# Mutating an antibody Fv against an Arthrobacter HPt domain-containing protein

The target was an HPt domain-containing protein from Arthrobacter sp. MN05-02.

Target sequence, possibly one domain of the protein: MSFLVTFTSLLGPRIARIEAAFTDKDREELITALLSLHASSTMAGAQRLQATTTHALAAEPIEDQTPGPLLEQLAAEAREFEDAARAYLQDEGVPTRTPGV

Starting Fv, numbered sequentially along its heavy (H:) and light (L:) chains: VH: QVQLQQSGPELEKPGASVKISCKASGYTFIFYYINWVKQSHGKSLEWIGLINFDRGDTSYNQKFRGKATLTVDKSSSTAYMDLLSLTSEDSAVYFCARIPLGAGYFQYWGSGTPVTVSS VL: DIELTQSPAIMSASPGEKVTMTCSASSSVSSVHWYQQKSGTSPKRWIYDTSKLASGVPGRFSGSGSGNSYSLTISSVEAEDDATYYCQQMRDGRVTFGSGTKVEIK

A model of the two together, with the target as the first chain:
């Protein structure tokens, strides 16, 4: 359960890292940030986030895809997963806390 | 192409309060801090504080505790700063700027809101 | 709270000169970021994570440093580099700016 709590707490920062890489047109950082979210989503069973990052990684050139729709989709999928995870953790009696930073 | 649109210039009397807005336009990404920064006429940048746009938790520079209050309205993609009990020392340009969560740098800056406190 | 001390406060340079400015932290930080501000405008992100140039920043700019000592170097200044440069750090949800280095191009 600590992995699930940790995964959900890092969704915001991981998506923000992807946006920053787009802003900087930093191809290497963008790939790394997308792979980081993809790998953690795979481990967490977050199928929509996994699929969306897979599609984003397939773009050529990756840094030229339009970031707005991708980032809004990732944010929406992150919220959906967080809500489901919170409900699951409450059913299992695991405290759900607001993470600092 | 994110832009931070700040409210217009303010002219106020000593003792008044003012509320400055900072609206994100373009796309509505929510995982960042909105920061507020003061710049007095030609002087260095002073950090006032930040607010987590998604969760609303705040951190303030001790110098501005009791002077500034930060809030957000997620539904309108707008952050606010209230400045209380204005004095001539509060005359400055106030910027909003955003830091992505997990980063430590200001990614985007607003155009600034001049506040003038006259006698 | 971490203090950032920039030096010099003001410098003059002629086109083609190399200039270096420093940013010293009162205790060790993981990285420093730099902003360029021209009169009457908002600051612009210039160098981030100590040494990475923001999009559109000319290659004559570089940043370096670690711990509590950081620098920004312009290898060959140009007239458009006339501006004030600020360093910045963030630790434990708190942000500090340096006092700025004003570069005047003659």
């Amino acid at each position: 359960m600590s992995f699930l709590v940790t995964f959900t707490s890092l969704l915001g920062p991981r998506i923000a890292r992807i946006e920053a890489a787009f802003t900087d047109k930093d191809r290497e950082e963008l790939i790394t940030a997308l792979l980081s979210l993809h790998a953690s989503s795979t481990m967490a069973g977050a199928q929509r986030l996994q699929a969306t990052t897979t599609h984003a990684l397939a773009a050529e050139p990756i840094e030229d895809q339009t970031p707005g729709p991708l980032l809004e989709q990732l944010a929406a999928e992150a919220r959906e997963f967080e809500d489901a995870a919170r409900a699951y953790l409450q059913d299992e009696g695991v405290p759900t806390r607001t993470p600092g930073v | 192409q994110v832009q931070l649109q700040q409210s217009g210039p303010e002219l106020e009397k000593p003792g008044a309060s003012v509320k400055i807005s900072c609206k994100a336009s373009g796309y509505t990404f929510i995982f960042y801090y909105i920061n507020w920064v003061k710049q007095s006429h030609g002087k260095s940048l002073e950090w006032i504080g930040l607010i987590n746009f998604d969760r609303g938790d705040t951190s303030y520079n001790q110098k501005f505790r009791g002077k500034a209050t930060l809030t957000v309205d997620k539904s309108s993609s707008t952050a606010y700063m209230d400045l209380l009990s204005l004095t001539s020392e509060d005359s400055a340009v106030y910027f909003c700027a955003r830091i992505p969560l997990g980063a430590g740098y200001f990614q985007y800056w607003g155009s600034g809101t001049p506040v003038t406190v006259s006698s | 709270d971490i203090e950032l001390t920039q030096s010099p406060a003001i410098m003059s340079a002629s086109p083609g000169e190399k200039v270096t400015m420093t940013c010293s932290a009162s205790s060790s930080v993981s990285s420093v970021h730099w902003y360029q501000q021209k009169s009457g405008t908002s600051p612009k992100r210039w160098i981030y994570d100590t040494s990475k140039l923001a999009s559109g920043v000319p290659g004559r700019f570089s940043g370096s440093g670690s711990g509590n000592s950081y620098s920004l170097t312009i290898s060959s200044v140009e007239a458009e580099d006339d501006a004030t440069y600020y360093c910045q750090q963030m630790r434990d949800g708190r942000v500090t700016f340096g006092s700025g280095t004003k570069v005047e191009i003659k």

Every structure and every effect on binding described here was a computational prediction, not a measurement.

## H:L101P

Our calculations indicated that H:L101P strongly disfavored complex formation with the target. In the starting Fv, the first parent, H:Leu101 of CDR-H3 rested against the target's Pro13. With proline there, the antibody could not be placed reliably on the target. Proline has less reach than leucine and restricts the backbone, so it may have both removed a hydrophobic contact and distorted the loop.

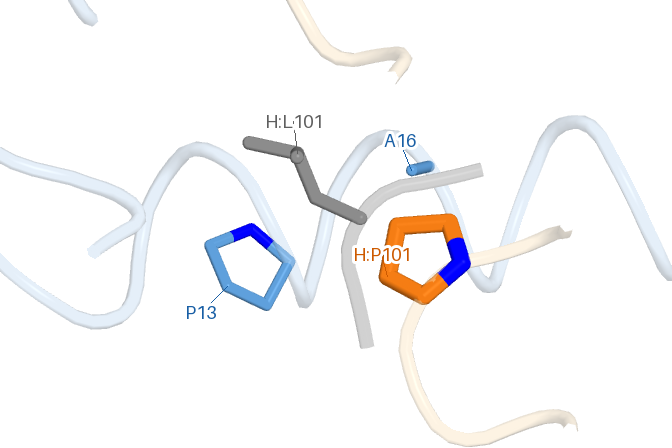
H:L101P is shown with the old side chain in gray, the new one in orange, and target Pro13 and Ala16 in blue. Throughout, dashed lines are the polar contacts of just the one model drawn; only those that persist from model to model count as bonds in the text.

## H:Q107F

For this binder, H:Q107F was predicted to help binding. H:Gln107 in CDR-H3 had hydrogen-bonded to target Thr23, whereas the phenyl ring lay across Ala20, Thr23 and Asp24. H:Thr28 also gained packing against target Glu72. The broader contact may have outweighed the loss of hydrogen bonding, both here and between L:Tyr48 and target Asp24. This mutant became the parent.

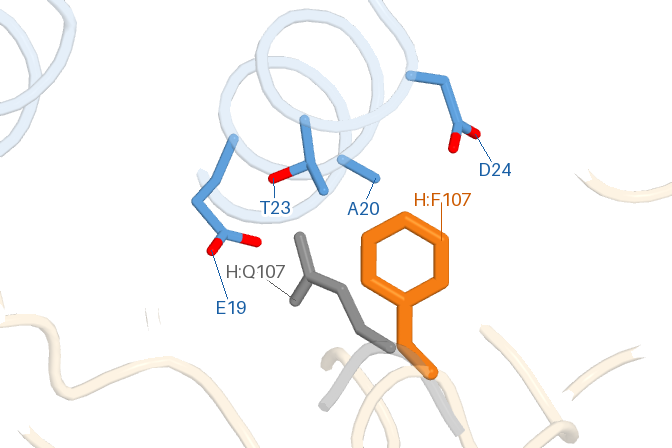
H:Q107F is shown with target Glu19, Ala20, Thr23 and Asp24.

## H:L101M

The H:L101M mutant showed greatly reduced predicted binding. Methionine met target Gly12 and Pro13 just as leucine had, but the antibody shifted. L:Tyr48 regained its bond to target Asp24, while H:Thr28 lost its packing against Glu72 and H:Phe29 drew away from Glu19 and Leu71. Leucine's branched shape may have seated the heavy chain in a way that the longer, more flexible methionine could not. Leucine was kept.

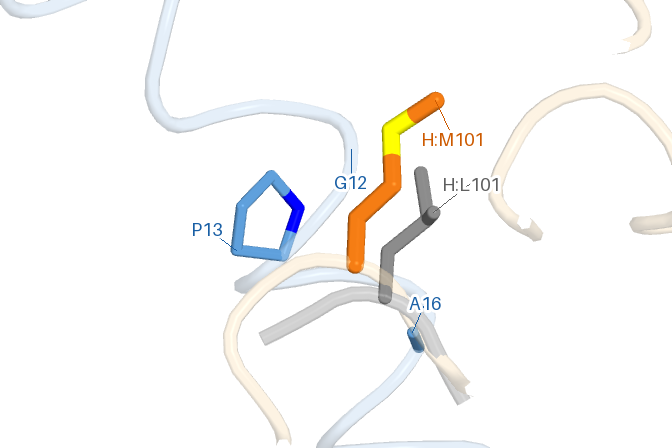
H:L101M is shown beside target Gly12, Pro13 and Ala16.

## H:Y108K

With H:Y108K, computed affinity fell far below that of the parent. H:Tyr108 in CDR-H3 had both packed against and hydrogen-bonded to target Thr23, but lysine found no lasting partner. CDR-H1 suffered too, as H:Tyr27, H:Thr28 and H:Phe29 lost packing against target Glu19, Glu72 and Leu71, respectively. A positive side chain here apparently disturbed more than its own contact, and the mutation was dropped.

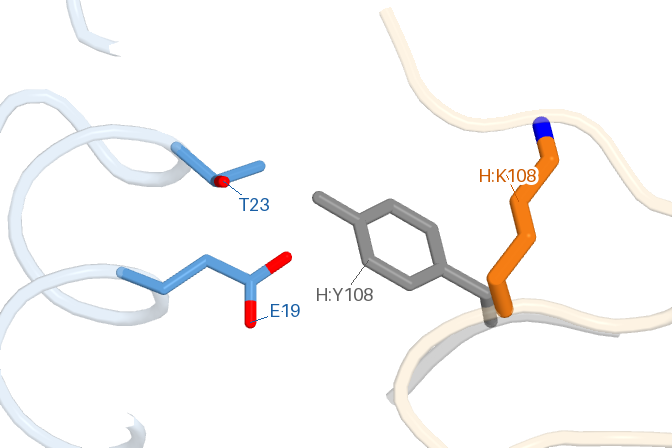
H:Y108K is shown with target Glu19 and Thr23.

## H:N52D

The H:N52D mutant's affinity was expected to sink far below the parent's. H:Asn52 in CDR-H2 had made no persistent target contact, and aspartate only grazed Arg79. The antibody moved, giving H:Arg55 a salt bridge to target Asp83 but also bringing it near the positive Arg79. H:Phe31 traded target Gly12 for Arg79, and H:Phe29 lost Ala16 and Leu71. The added charge may have pulled the antibody away from better aromatic packing. Asparagine stayed.

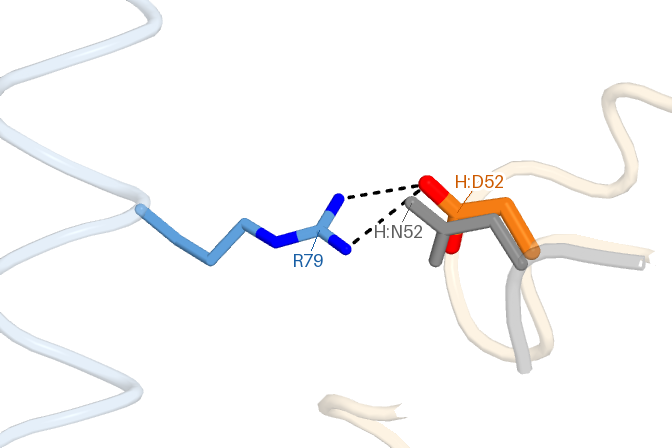
H:N52D is shown near target Arg79, with the old binder laid onto the new pose.

## L:G93L

Carrying L:G93L, the binder formed a stronger modelled interaction than the parent did. L:Gly93 in CDR-L3 had only brushed target Val101, and leucine made no stable contact with the target at all, so the contacts did not explain the gain. Replacing glycine can limit a loop's flexibility, though that remained conjecture here. The mutant became the parent, now carrying H:Q107F+L:G93L.

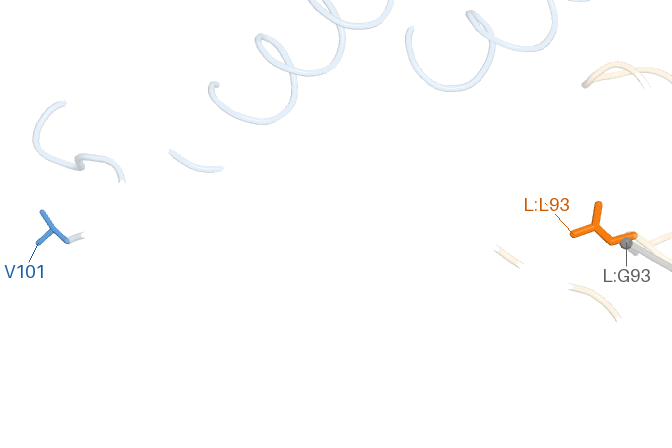
L:G93L is shown with target Val101.

## H:F107Q

Our calculations indicated that the reversion H:F107Q favored complex formation. In place of the ring's packing across target Ala20, Thr23 and Asp24, glutamine hydrogen-bonded to Glu19 and Thr23 while still lying against Thr23. L:Tyr48 recovered its bond to target Asp24, although H:Tyr27 lost contact with Pro67 and H:Tyr108 lost a bond to Glu19.

Glutamine had not bonded to target Glu19 in the starting Fv, which suggested that the better residue here depended on the rest of the antibody. The reversion was carried forward, leaving L:G93L as the parent's only mutation.

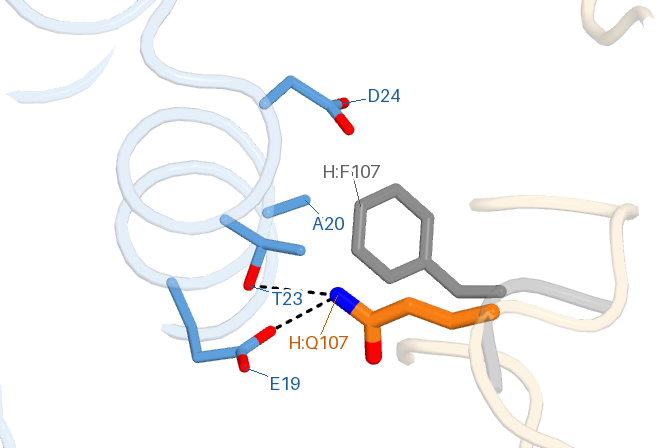
H:F107Q is shown with target Glu19, Ala20, Thr23 and Asp24.

## H:P100K

For this binder, H:P100K was predicted to hinder binding severely. H:Pro100 in CDR-H3 had made only glancing contact with target Ala16 and Ala20, yet the lysine mutant yielded no dependable binding arrangement. Proline may have mattered chiefly for holding the loop in shape, and a long, charged side chain would be a poor match for two alanines. The parent was retained.

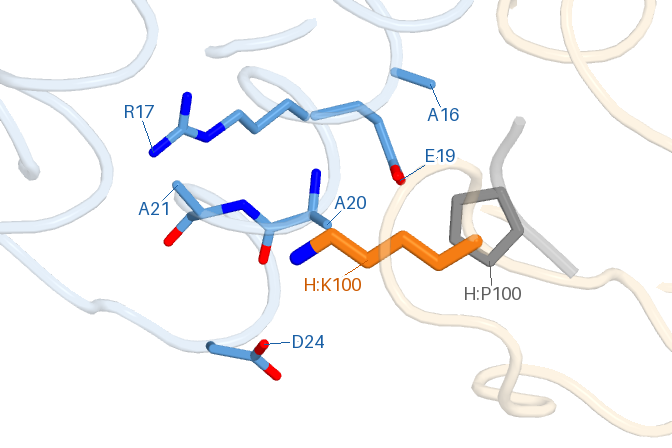
H:P100K is laid onto the earlier design's pose, near target Ala16, Arg17, Glu19, Ala20, Ala21 and Asp24.

## H:P100I

The H:P100I mutant showed sharply reduced binding in the predictions and was set aside. Hydrophobic isoleucine might have built on proline's light contact with target Ala16 and Ala20, but again no convincing complex emerged. Charge alone therefore could not account for both results at this position. A need for proline's rigid backbone or compact size fitted better.

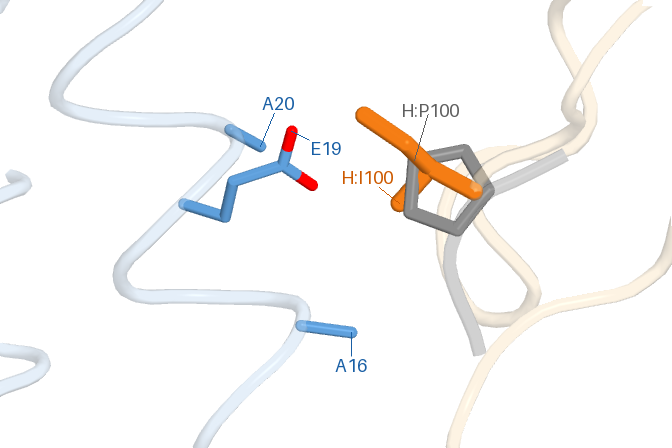
H:P100I is shown beside target Ala16, Glu19 and Ala20.

## H:R55K

Relative to the parent, H:R55K lowered the computed affinity. H:Arg55 in CDR-H2 had only just reached target Glu82 in this parent. Lysine formed a salt bridge with it but also sat near the positive Arg86. Elsewhere, H:Thr28 gained a hydrogen bond to target Glu72 and H:Asp54 a salt bridge to Arg79. Repulsion may have offset these gains, although the contacts did not clearly explain the decline. Arginine was kept.

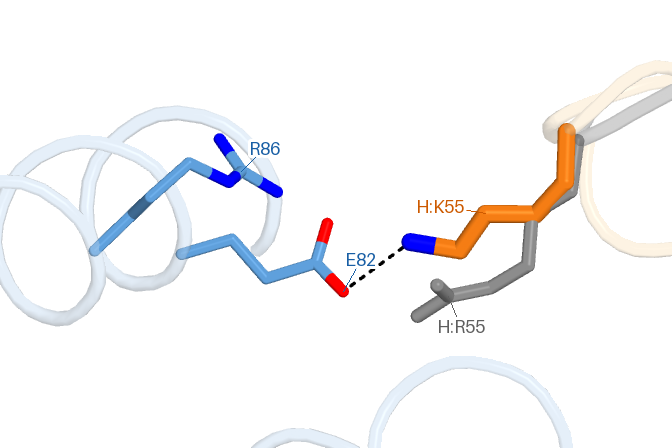
H:R55K is shown with target Glu82 and Arg86.

## H:F29L

The H:F29L mutant's predicted affinity dropped far below the parent's. H:Phe29 in CDR-H1 had covered target Ile15, Ala16, Glu19 and Leu71, while leucine held none of them steadily. Hydrogen bonds from H:Tyr27 to target Glu19 and from H:Gln107 to Thr23 also disappeared. New contacts of H:Phe31, H:Tyr32 and H:Asp54 with target Ala16, Glu19 and Arg79, respectively, did not compensate. This largely nonpolar patch seemed to need the breadth of the ring, which was retained.

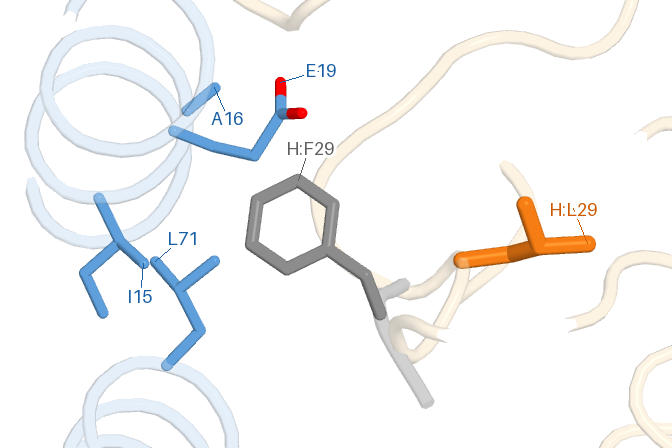
H:F29L is shown with target Ile15, Ala16, Glu19 and Leu71.

## H:Y27V

Carrying H:Y27V, the binder formed a much weaker modelled interaction than the parent did. H:Tyr27 in CDR-H1 had hydrogen-bonded to target Glu19 and lain against Glu19, Gly68 and Leu71. With valine, the antibody's position became uncertain. A short side chain lacking both ring and hydroxyl could probably fill neither role, and the mutation was discarded.

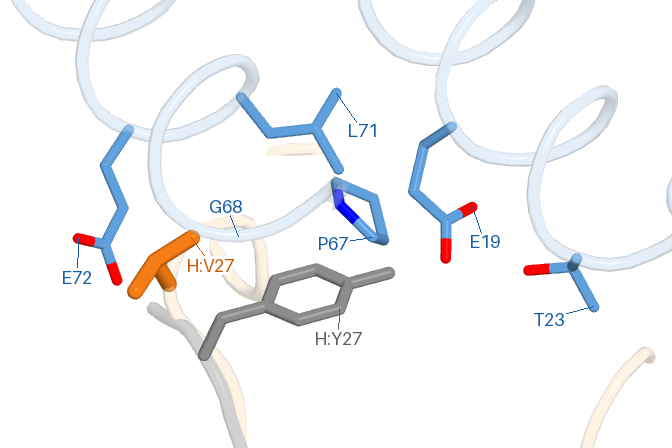
H:Y27V is laid onto the earlier design's pose, near target Glu19, Thr23, Pro67, Gly68, Leu71 and Glu72.

## H:Y108E

Our calculations indicated that H:Y108E was roughly neutral toward complex formation. Tyrosine's packing and hydrogen bond at target Thr23 gave way to a faint touch. However, H:Tyr27 picked up target Pro67, and H:Gln107 switched its hydrogen bonding from Glu19 and Thr23 to Asp24. Since tyrosine proved replaceable, the earlier lysine result may have reflected what lysine introduced, though the two mutants had different parents. The parent was unchanged.

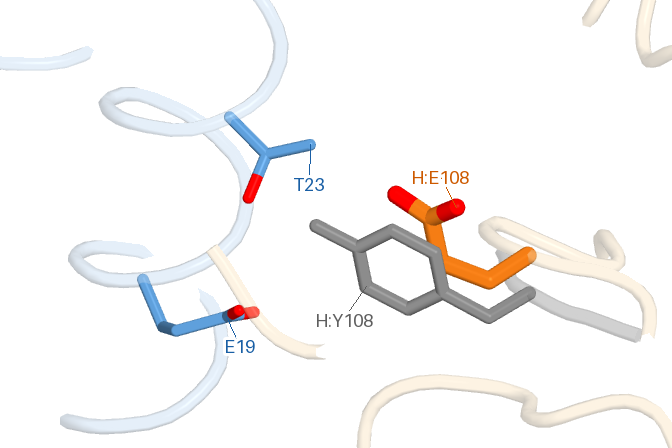
H:Y108E is shown with target Glu19 and Thr23.

## H:Q107H

For this binder, H:Q107H was predicted to be about binding-neutral. Histidine gave up glutamine's bonds to target Glu19 and Thr23, instead leaning on Ala20 and hydrogen-bonding to Asp24. L:Tyr48 lost its own bond to target Asp24, while H:Tyr27 gained contact with Pro67. One set of interactions seemed to substitute for another, and glutamine stayed.

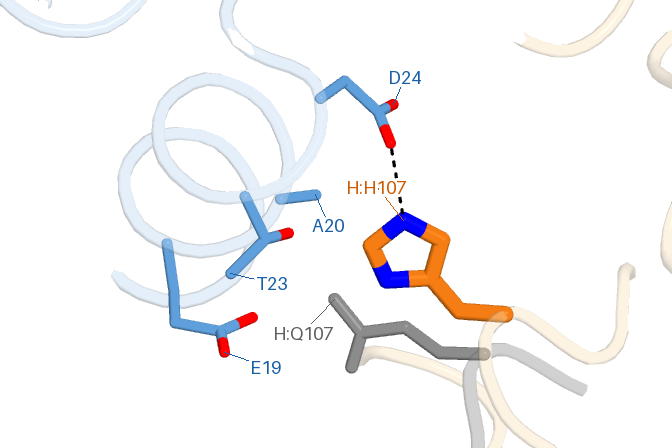
H:Q107H is shown beside target Glu19, Ala20, Thr23 and Asp24.

## H:D54E

The H:D54E mutant showed much poorer computed binding. H:Asp54 in CDR-H2 had lightly touched target Arg79, whereas glutamate lay close to the negative Glu82. H:Tyr27 also lost its hydrogen bond to target Glu19. Although the mutation preserved charge, one extra methylene probably carried that charge into a repulsive position. It was not carried forward.

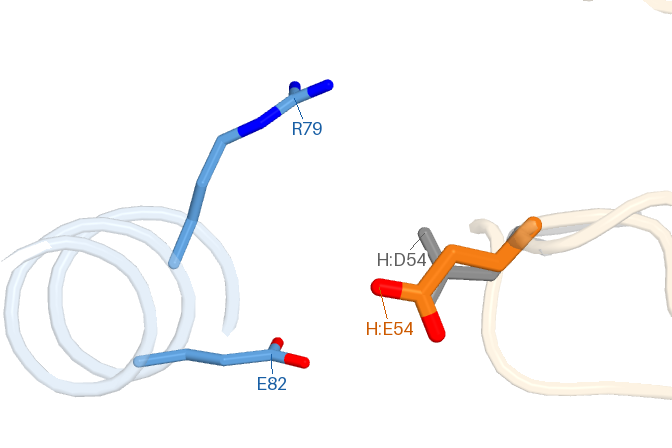
H:D54E is shown with target Arg79 and Glu82.

## H:Q107K

With H:Q107K, predicted affinity was greatly lowered relative to the parent. Glutamine had bonded to target Glu19 and Thr23, but the lysine mutant had no reliable placement from which to read contacts. The acidic Glu19 and Asp24 of the target might have seemed to invite a positive charge. They were already paired with H:Arg98 and L:Arg45, however, so another cation may have crowded those salt bridges. Glutamine was kept.

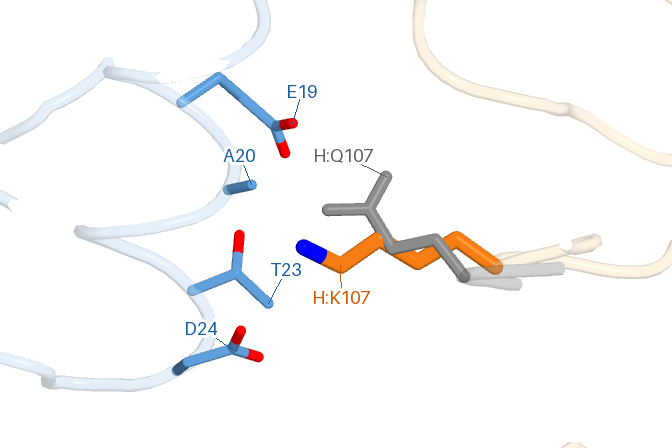
H:Q107K is shown with target Glu19, Ala20, Thr23 and Asp24.

## H:I30E

The H:I30E mutant's affinity was expected to fall below the parent's. H:Ile30 in CDR-H1 had only skimmed target Arg79, and glutamate formed a salt bridge with it. H:Arg55 also gained packing against target Pro99. These contacts did not explain the loss, although an exposed salt bridge does not always repay the cost of stripping water from its charges. The parent was retained.

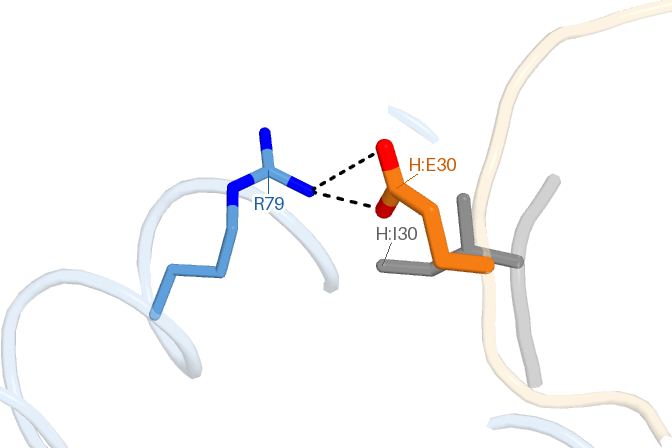
H:I30E is shown beside target Arg79.

## The final design and what the target wanted

The best design was the starting Fv with L:G93L alone, since H:Q107F had been adopted and later reversed. It was predicted to bind far better than the start, with a confidently modelled interface, even though L:Leu93 had no steady contact with the target.

Final sequence: VH: QVQLQQSGPELEKPGASVKISCKASGYTFIFYYINWVKQSHGKSLEWIGLINFDRGDTSYNQKFRGKATLTVDKSSSTAYMDLLSLTSEDSAVYFCARIPLGAGYFQYWGSGTPVTVSS VL: DIELTQSPAIMSASPGEKVTMTCSASSSVSSVHWYQQKSGTSPKRWIYDTSKLASGVPGRFSGSGSGNSYSLTISSVEAEDDATYYCQQMRDLRVTFGSGTKVEIK

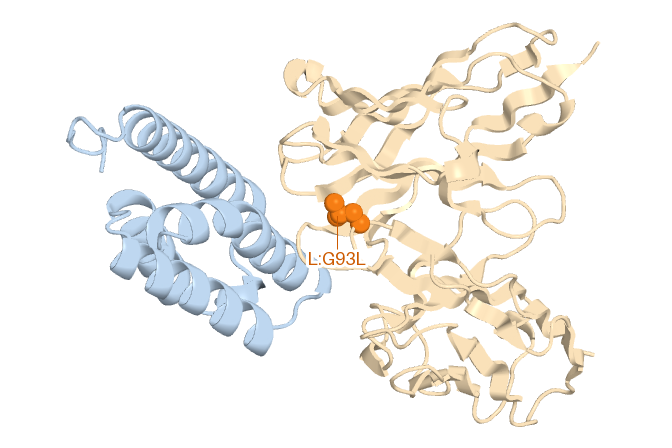
The final complex is shown with the target in pale blue, the binder in pale orange and the L:G93L side chain as orange spheres.

The predictions favored an aromatic CDR-H1 lying against the target's helices. H:Tyr27 supplied both packing and a hydrogen bond to target Glu19, and H:Phe29 covered the patch around Ile15, Ala16 and Leu71. Smaller aliphatic replacements were strongly disfavored at both positions. H:Phe31, which was not mutated, extended this surface over target Gly12, Ile15 and Ala75.

In CDR-H3, the predictions favored compact, rigid H:Pro100 and branched H:Leu101, the latter against target Gly12 and Pro13. Around target Glu19, Thr23 and Asp24, they supported a polar network of salt bridges from H:Arg98 and L:Arg45 and hydrogen bonds from H:Gln107, H:Tyr108 and L:Tyr48. This region allowed some variety: histidine could replace H:Gln107, phenylalanine was preferred there before L:G93L was added, and glutamate could replace H:Tyr108. In CDR-L3, L:Leu93 was favored over glycine for reasons the contacts did not reveal.

The predictions argued against lysine at H:100, H:107 or H:108, and against adding or repositioning charges near target Arg79 and Glu82, where even mutants that gained a salt bridge fared worse than their parent.